# Designing a minibinder against a ribonuclease inhibitor-like protein

The starting design is an 86-residue minibinder with four helices, modelled against a ribonuclease inhibitor-like protein from the carp family, Cyprinidae. All structures and outcomes here are computed rather than measured.

Target sequence, possibly a single domain: MRFLGPAADEACHYVTGIVGENPLLLKELNLSEHKLGDTRVNQIAALLQDKHCKLNTLILRKCGLTEESCAVLATVLRSNSSLKDLDMSNNNLQDSGMKKLQNGLEDTNCTLKKIR

Starting binder: MSADEELFEYLKIFVRYAVEESGLEDKVSEEEIEERAREIFETIRKRVSEEMREYIVSKLRKQMKLSKSPEDILFYFIILFQIFAQ

Predicted starting complex, target first:
């Protein structure tokens, strides 16, 4: 999703399209190339913790994520029961941070099958 | 105020922020903002159950207390509907 420069009509049609489509066929949230600060990462984390969340795939390529953001997401993902695929590639994360995230999730009964 | 009345007020805020982020605030009247919000609201009412609309409103109410940034509010609206509007 992007709000960086589209006309107001396009933003409104985007929301209307999401609500008017059959989202059960697309349980994917792709926010690639949107710069995410701590506030937006916390917003995503809170929604992923929600029992009504049915999201299967979350794609955050090139979003400016930090190791701090990954720690927040890892904590949330331990309780999430729907997410199967998480892509955090191209975020300048240190290899050690990425390994800690993967190891932390393996120590829980997490449903996540793929992390990048 | 009912959940649906509150939802409509939040949708007007959403549209207003989208107009501002698009640089169109001088070209779009408040009446046009309300008309667009009503269109979105009617779509939501047709497709999203009353129970889920009430739940969405509760999430929006909490978020609106936490942030005054238009960009963060717009982001939250979009991901909230993308995740919960079925």

Helix 4 of the binder lies along a largely hydrophobic surface. Its F75 rests against target L31, L36, R40 and I44, while its I79, I83 and F84 gather around target L47. Binder E71 and D72 form salt bridges with target R40. On helix 3, Y55 and K59 engage target D50, and helices 1 and 2 meet the target's N-terminal region.

Each variant makes substitutions in the current lead, the best binder so far, which is initially the starting design.

## Variant 1: D72Q and I78E

With D72Q and I78E on helix 4, computed binding goes down. In the lead, D72 pairs with target R40, and I78 lies against target F3 and Y14. The variant cannot be placed reliably, but losing a charge pair and putting a carboxylate beside aromatic rings are both plausible costs. Neither substitution is kept.

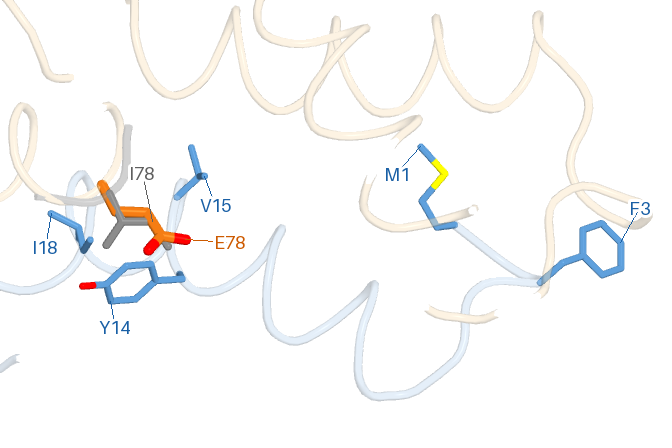
I78E near target F3 and Y14, with the old side chain gray, the new one orange and target residues blue. Dashes in these pictures mark polar contacts in a single prediction; only those that persist from model to model count as bonds in the text.

## Variant 2: S22D and E71Y

S22D on helix 1 and E71Y on helix 4 leave predicted affinity about the same. The original serine hydrogen-bonds to the target backbone at P6 and A8, and the glutamate pairs with target R40. The new arrangement is too uncertain to show what replaces these interactions. The lead stands.

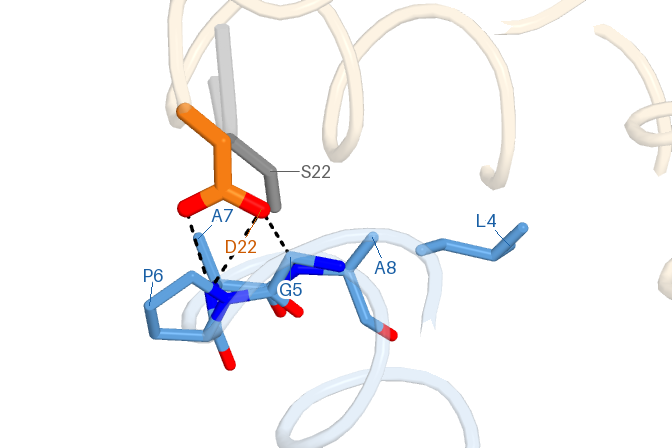
S22D beside target P6, A7 and A8.

## Variant 3: Q82L

Q82L, on helix 4, makes little difference to computed binding. The glutamine lies against target L29, a neighbor that should also suit leucine, although no dependable model confirms such a contact. Glutamine is retained.

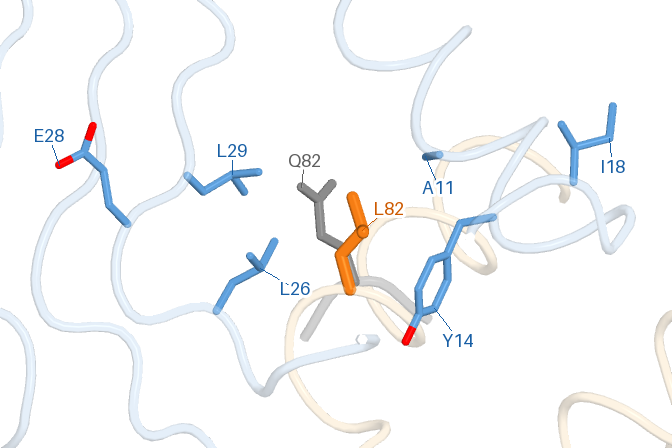
Q82L with target Y14, I18, E28 and L29.

## Variant 4: D72Q and F75D

Combining D72Q and F75D on helix 4 gives a predicted loss. Besides removing a charged partner of target R40, it replaces the ring nestled among target L31, L36 and I44 with a small acid. Burying that charge would be costly, but the new geometry is uncertain, and D72Q could contribute both here and in variant 1. The pair is dropped.

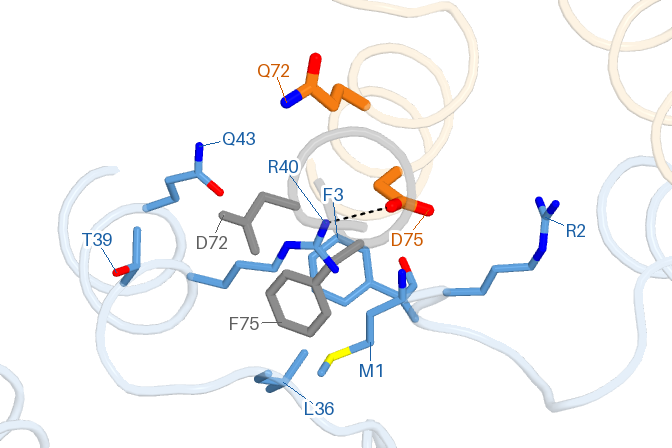
F75D and D72Q near target L36, T39, R40 and Q43.

## Variant 5: S22A and I78F

S22A on helix 1 and I78F on helix 4 score roughly level with the lead, which stays. Alanine cannot reproduce the serine's hydrogen bonds, while phenylalanine might suit target F3 and Y14. Without a trustworthy pose, two harmless changes are hard to distinguish from two that cancel.

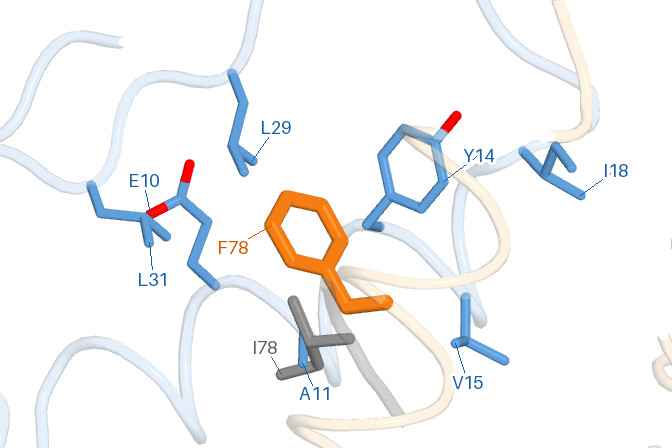
I78F among target A11, Y14, V15 and I18.

## Variant 6: I83M

Predicted affinity rises with I83M, near the end of helix 4. Isoleucine touches target L47 and C53. Methionine keeps both, reaches target L48 and L55, and forms a backbone-to-backbone hydrogen bond with target K54. Binder Q82 also gains a hydrogen bond to the backbone of target E28, though binder F81 loses target V19. The longer, unbranched side chain probably fills this hydrophobic pocket more completely. I83M is carried forward.

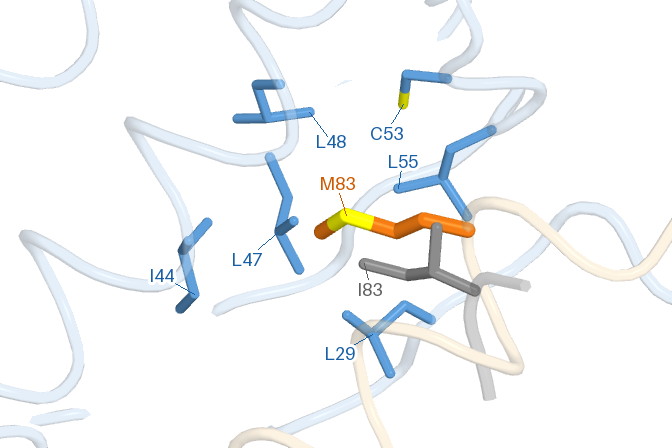
I83M with target L47, L48, C53 and L55.

## Variant 7: L24E and Q63E

L24E, in the loop after helix 1, and Q63E, on helix 3, together bring a predicted gain. L24 has no consistent partner, whereas E24 grazes target P6. At binder position 63, a marginal contact with target Q43 becomes a hydrogen bond, for which glutamate is a good acceptor. That bond may explain the gain, but the substitutions are not tested separately. Both join the lead.

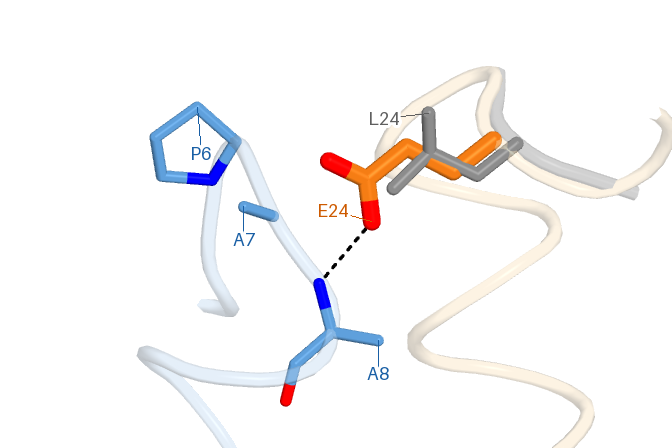
L24E near target P6, A7 and A8, with the old binder superimposed on the new pose.

## Variant 8: E21D and F75Y

With E21D on helix 1 and F75Y on helix 4, computed binding goes down sharply. Binder E21 has no lasting target contact, so suspicion falls on position 75, where tyrosine would add a hydroxyl near target L31, L36 and I44. This remains an inference, since two residues change and the variant has no reliable placement. Both are discarded.

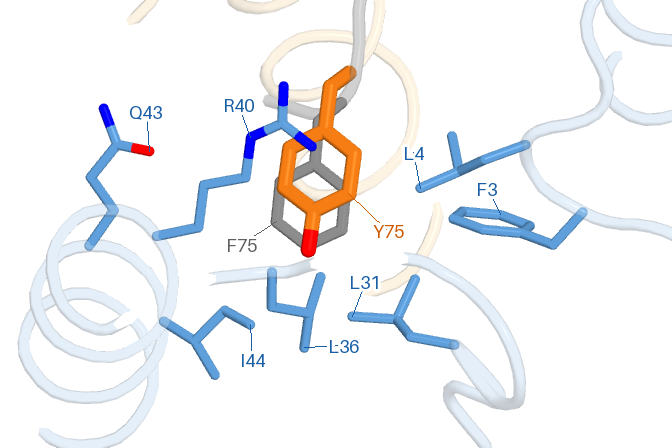
F75Y among target L31, L36, R40 and I44.

## Variant 9: Y55H and Q82K

Y55H on helix 3 and Q82K on helix 4 yield no clear change in predicted affinity. Histidine preserves the tyrosine's hydrogen bond to target D50 and adds one to target H52. Lysine still contacts target E28 and L29, but gives up the glutamine's hydrogen bond to target Y14 and its packing against I18. These effects may offset each other, and the lead is unchanged.

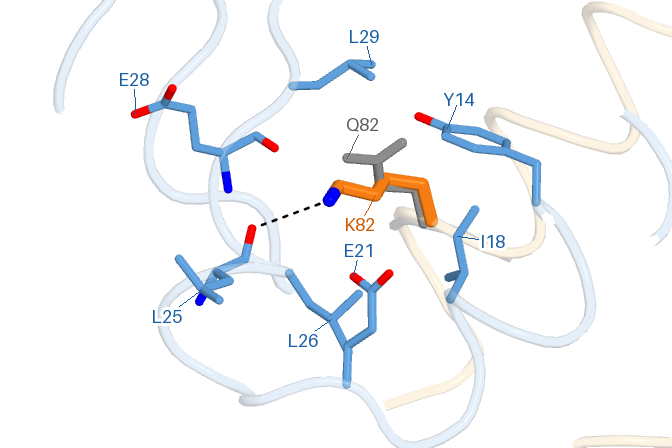
Q82K with target Y14, I18, E21, E28 and L29.

## Variant 10: R36Y and L74S

The variant carrying R36Y on helix 2 and L74S on helix 4 is inferior by the score. Tyrosine extends the arginine's contact with target C12 to M1 and L4, yet binder I79 loses target Q43 and L47. Neither residue at position 74 consistently touches the target, so serine might act indirectly by loosening helix 4. The pair is set aside.

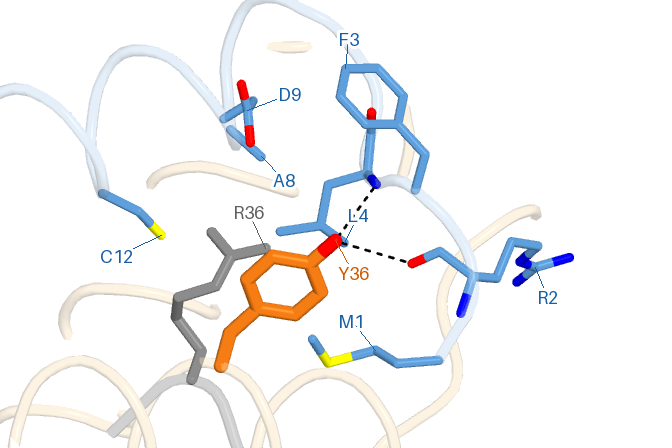
R36Y beside target M1, L4, D9 and C12.

## Variant 11: E24K and I78V

Computed binding holds about steady with E24K in the first loop and I78V on helix 4. Lysine loses only a glancing contact with target P6, suggesting little dependence on charge there. Valine meets target I18 where isoleucine meets Y14, and binder Q82 loses its hydrogen bond to that tyrosine. Neither substitution is adopted.

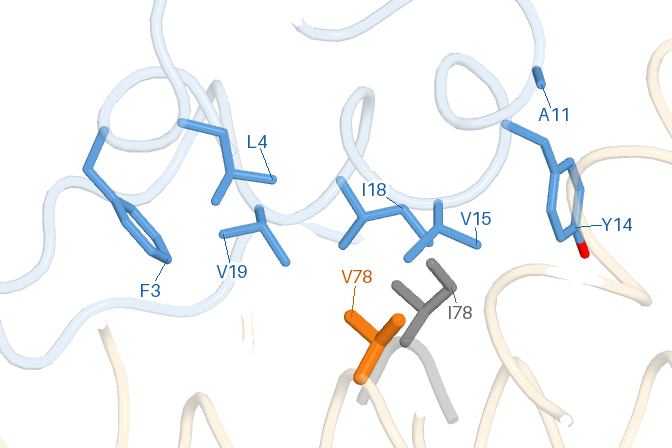
I78V near target Y14, V15 and I18.

## Variant 12: Y55H and I78K

Pairing Y55H on helix 3 with I78K on helix 4 is expected to make a stronger binder. H55 again hydrogen-bonds to target H52 as well as D50. K78 keeps the contact with target Y14 and adds A11, plausibly through the hydrocarbon portion of its long side chain. Elsewhere, binder I40, K68 and M83 gain target T16, T39 and L29, respectively. Credit cannot be divided between the substitutions, and both enter the lead.

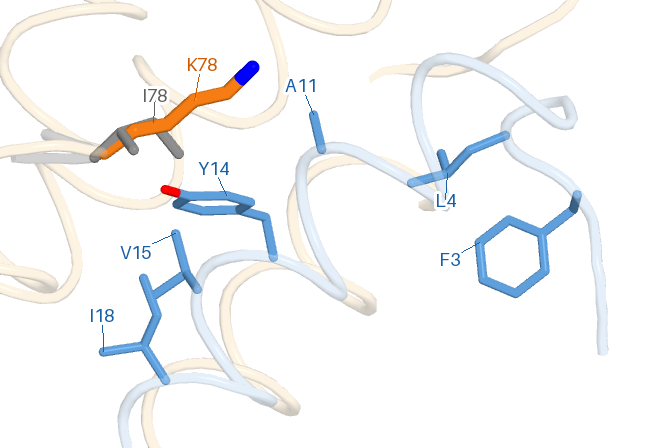
I78K with target A11, Y14, V15 and I18.

## Variant 13: S22A and F84H

S22A on helix 1 and F84H on helix 4 produce a large predicted loss. Position 22 changes little, from brushing target A7 and A8 to resting on A7. F84, however, spans target L47, D50, H52 and C53, whereas histidine retains only H52. Since S22A is tolerated in variant 5, the lost packing at position 84 seems the likelier cause in this background. The lead stays.

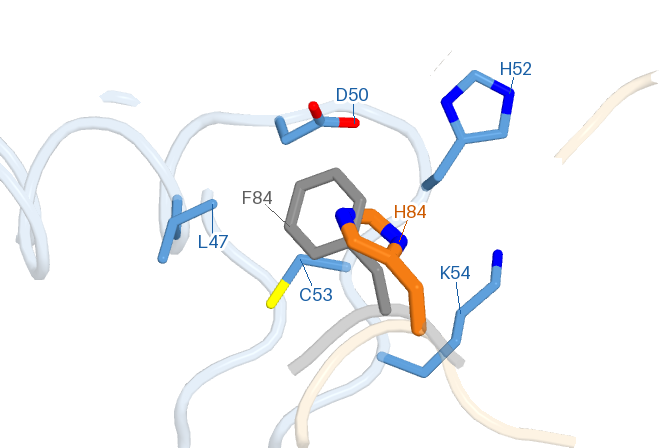
F84H beside target L47, D50, H52 and C53.

## Variant 14: F84K and Q86W

Predicted affinity falls steeply with F84K on helix 4 and Q86W at the C-terminus. Residue 84 leaves the patch around target L47 and H52 for target Y14, and residue 86 moves from target K27 to L31 and H34. Such different partners suggest that the binder has shifted, perhaps because lysine suits the old patch poorly or tryptophan needs more room. Neither is kept.

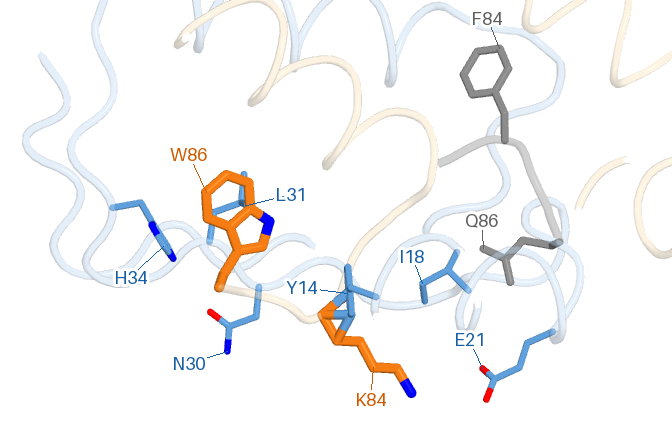
F84K and Q86W with target Y14, L31 and H34, the old binder overlaid on the new pose.

## Variant 15: F84M and A85V

With F84M and A85V, where helix 4 gives way to the tail, computed binding goes up. Methionine preserves the phenylalanine's contacts with target L47, D50, H52 and C53, and valine, like alanine, only skims target V19. Binder F81 gains target I18, while binder R47 loses target G20. These small shifts do not clearly explain the result. Both substitutions are carried forward.

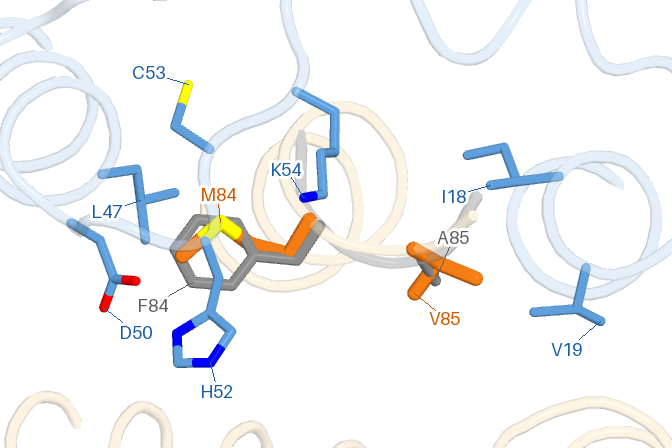
F84M and A85V near target V19, L47, H52 and C53.

## Variant 16: Q82K

Made alone, Q82K on helix 4 is superior by the score. Lysine retains the glutamine's contacts with target I18, L29 and the E28 backbone, and adds packing against E28 and a salt bridge to target E21. That bridge is absent in variant 9, so the intervening substitutions may help position the lysine. This variant becomes the current lead.

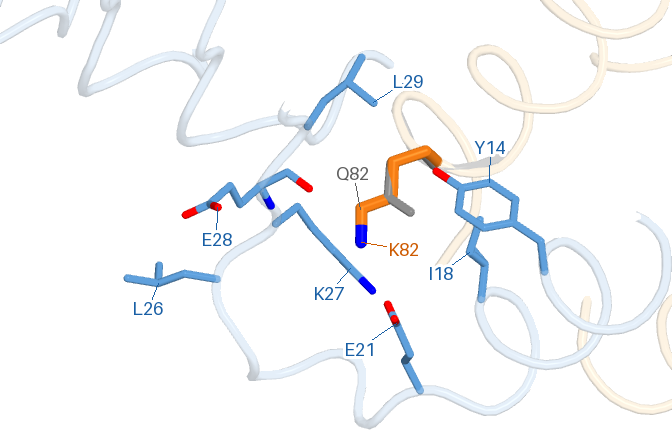
Q82K among target I18, E21, E28 and L29.

## Variant 17: M83W

M83W on helix 4 is expected to give a much weaker binder. Tryptophan touches target L47, D50 and C53, forfeiting the methionine's contacts with target L29, L48 and L55 and the backbone hydrogen bond to K54. Binder L80 and F81 also lose contacts. The rigid indole is probably too bulky for the pocket, and methionine stays.

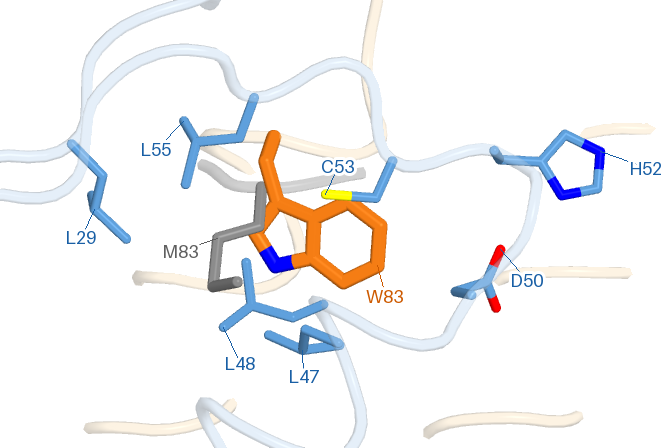
M83W with target L29, L47, L48, C53 and L55.

## Variant 18: F75H and V85I

F75H on helix 4 and V85I in the tail lower predicted affinity. Histidine stays against target R40 and hydrogen-bonds to Q43, but loses target L31, L36 and I44. Residue 85, previously in only faint contact, gains a backbone hydrogen bond to target K27. The new polar bonds apparently fail to repay the lost hydrophobic packing. The lead is retained.

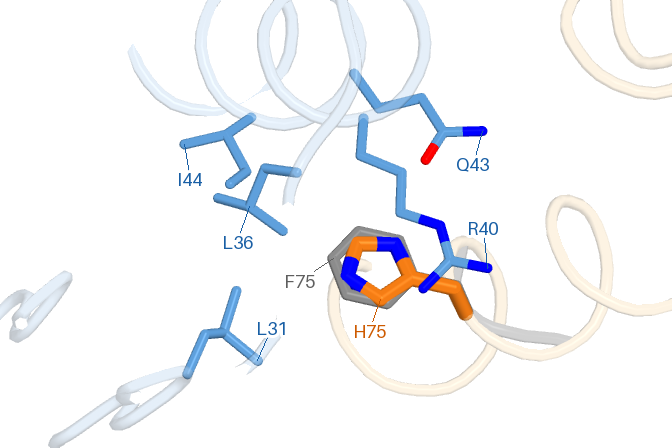
F75H near target L31, L36, R40, Q43 and I44.

## Variant 19: F81L and M84H

F81L and M84H on helix 4 leave computed binding essentially level, and neither is adopted. Leucine keeps target V15 and I18 but loses V19. Histidine retains the methionine's contacts with target L47, D50 and H52, adds C53, and makes hydrogen bonds with target L47 and K54. The contrast with variant 13 suggests that histidine is acceptable here when it can cover the whole patch.

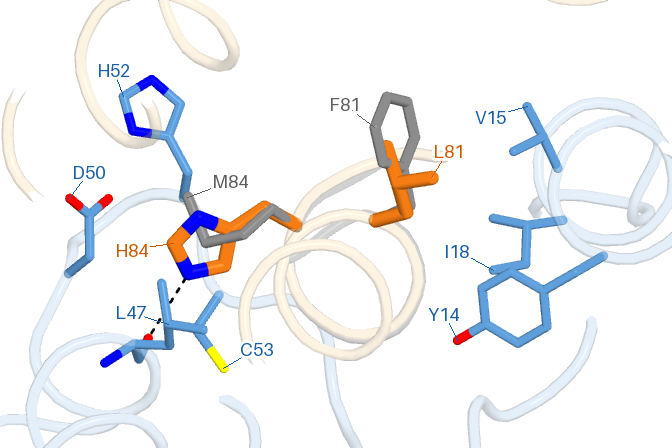
M84H and F81L with target V15, I18, L47, D50 and H52.

## The resulting design

The best design overall is variant 16, with far better predicted binding than the start. It carries L24E, Y55H, Q63E, I78K, Q82K, I83M, F84M and A85V, and its interface is modelled with confidence.

Final binder: MSADEELFEYLKIFVRYAVEESGEEDKVSEEEIEERAREIFETIRKRVSEEMREHIVSKLRKEMKLSKSPEDILFYFKILFKMMVQ

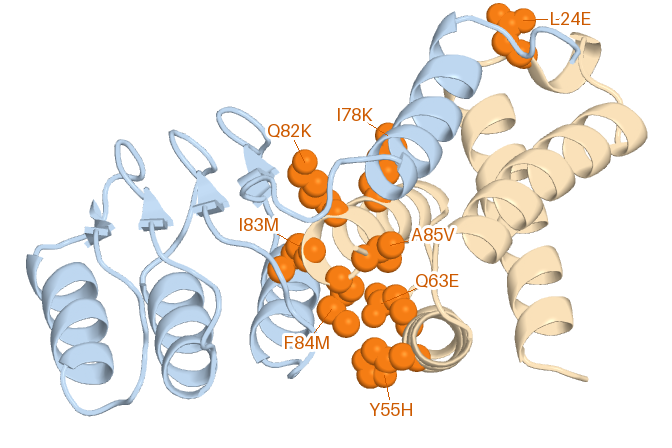
The final complex, with the target pale blue, the binder pale orange and side chains that differ from the start as orange spheres.

## What this target wants from a binder

The predictions favor a hydrophobic face on helix 4. Phenylalanine at 75 covers target L31, L36 and I44, with binder I79 alongside. Flexible methionine at 83 reaches target L48 and L55, and position 84 needs a side chain that spans target L47 to H52, as methionine does.

Around this core, they favor polar residues with specific partners: histidine at 55 for target D50 and H52, glutamate at 63 for target Q43, aspartate at 72 for target R40, and lysine at 82 for target E21. Lysine at 78 fits beside target A11 and Y14. Among the retained substitutions, only I83M and Q82K show their benefit alone.

The predictions argue against tryptophan at 83 and, on the evidence of paired substitutions, against polar groups at 75, an acid at 78, and changes that pull residue 84 away from target L47.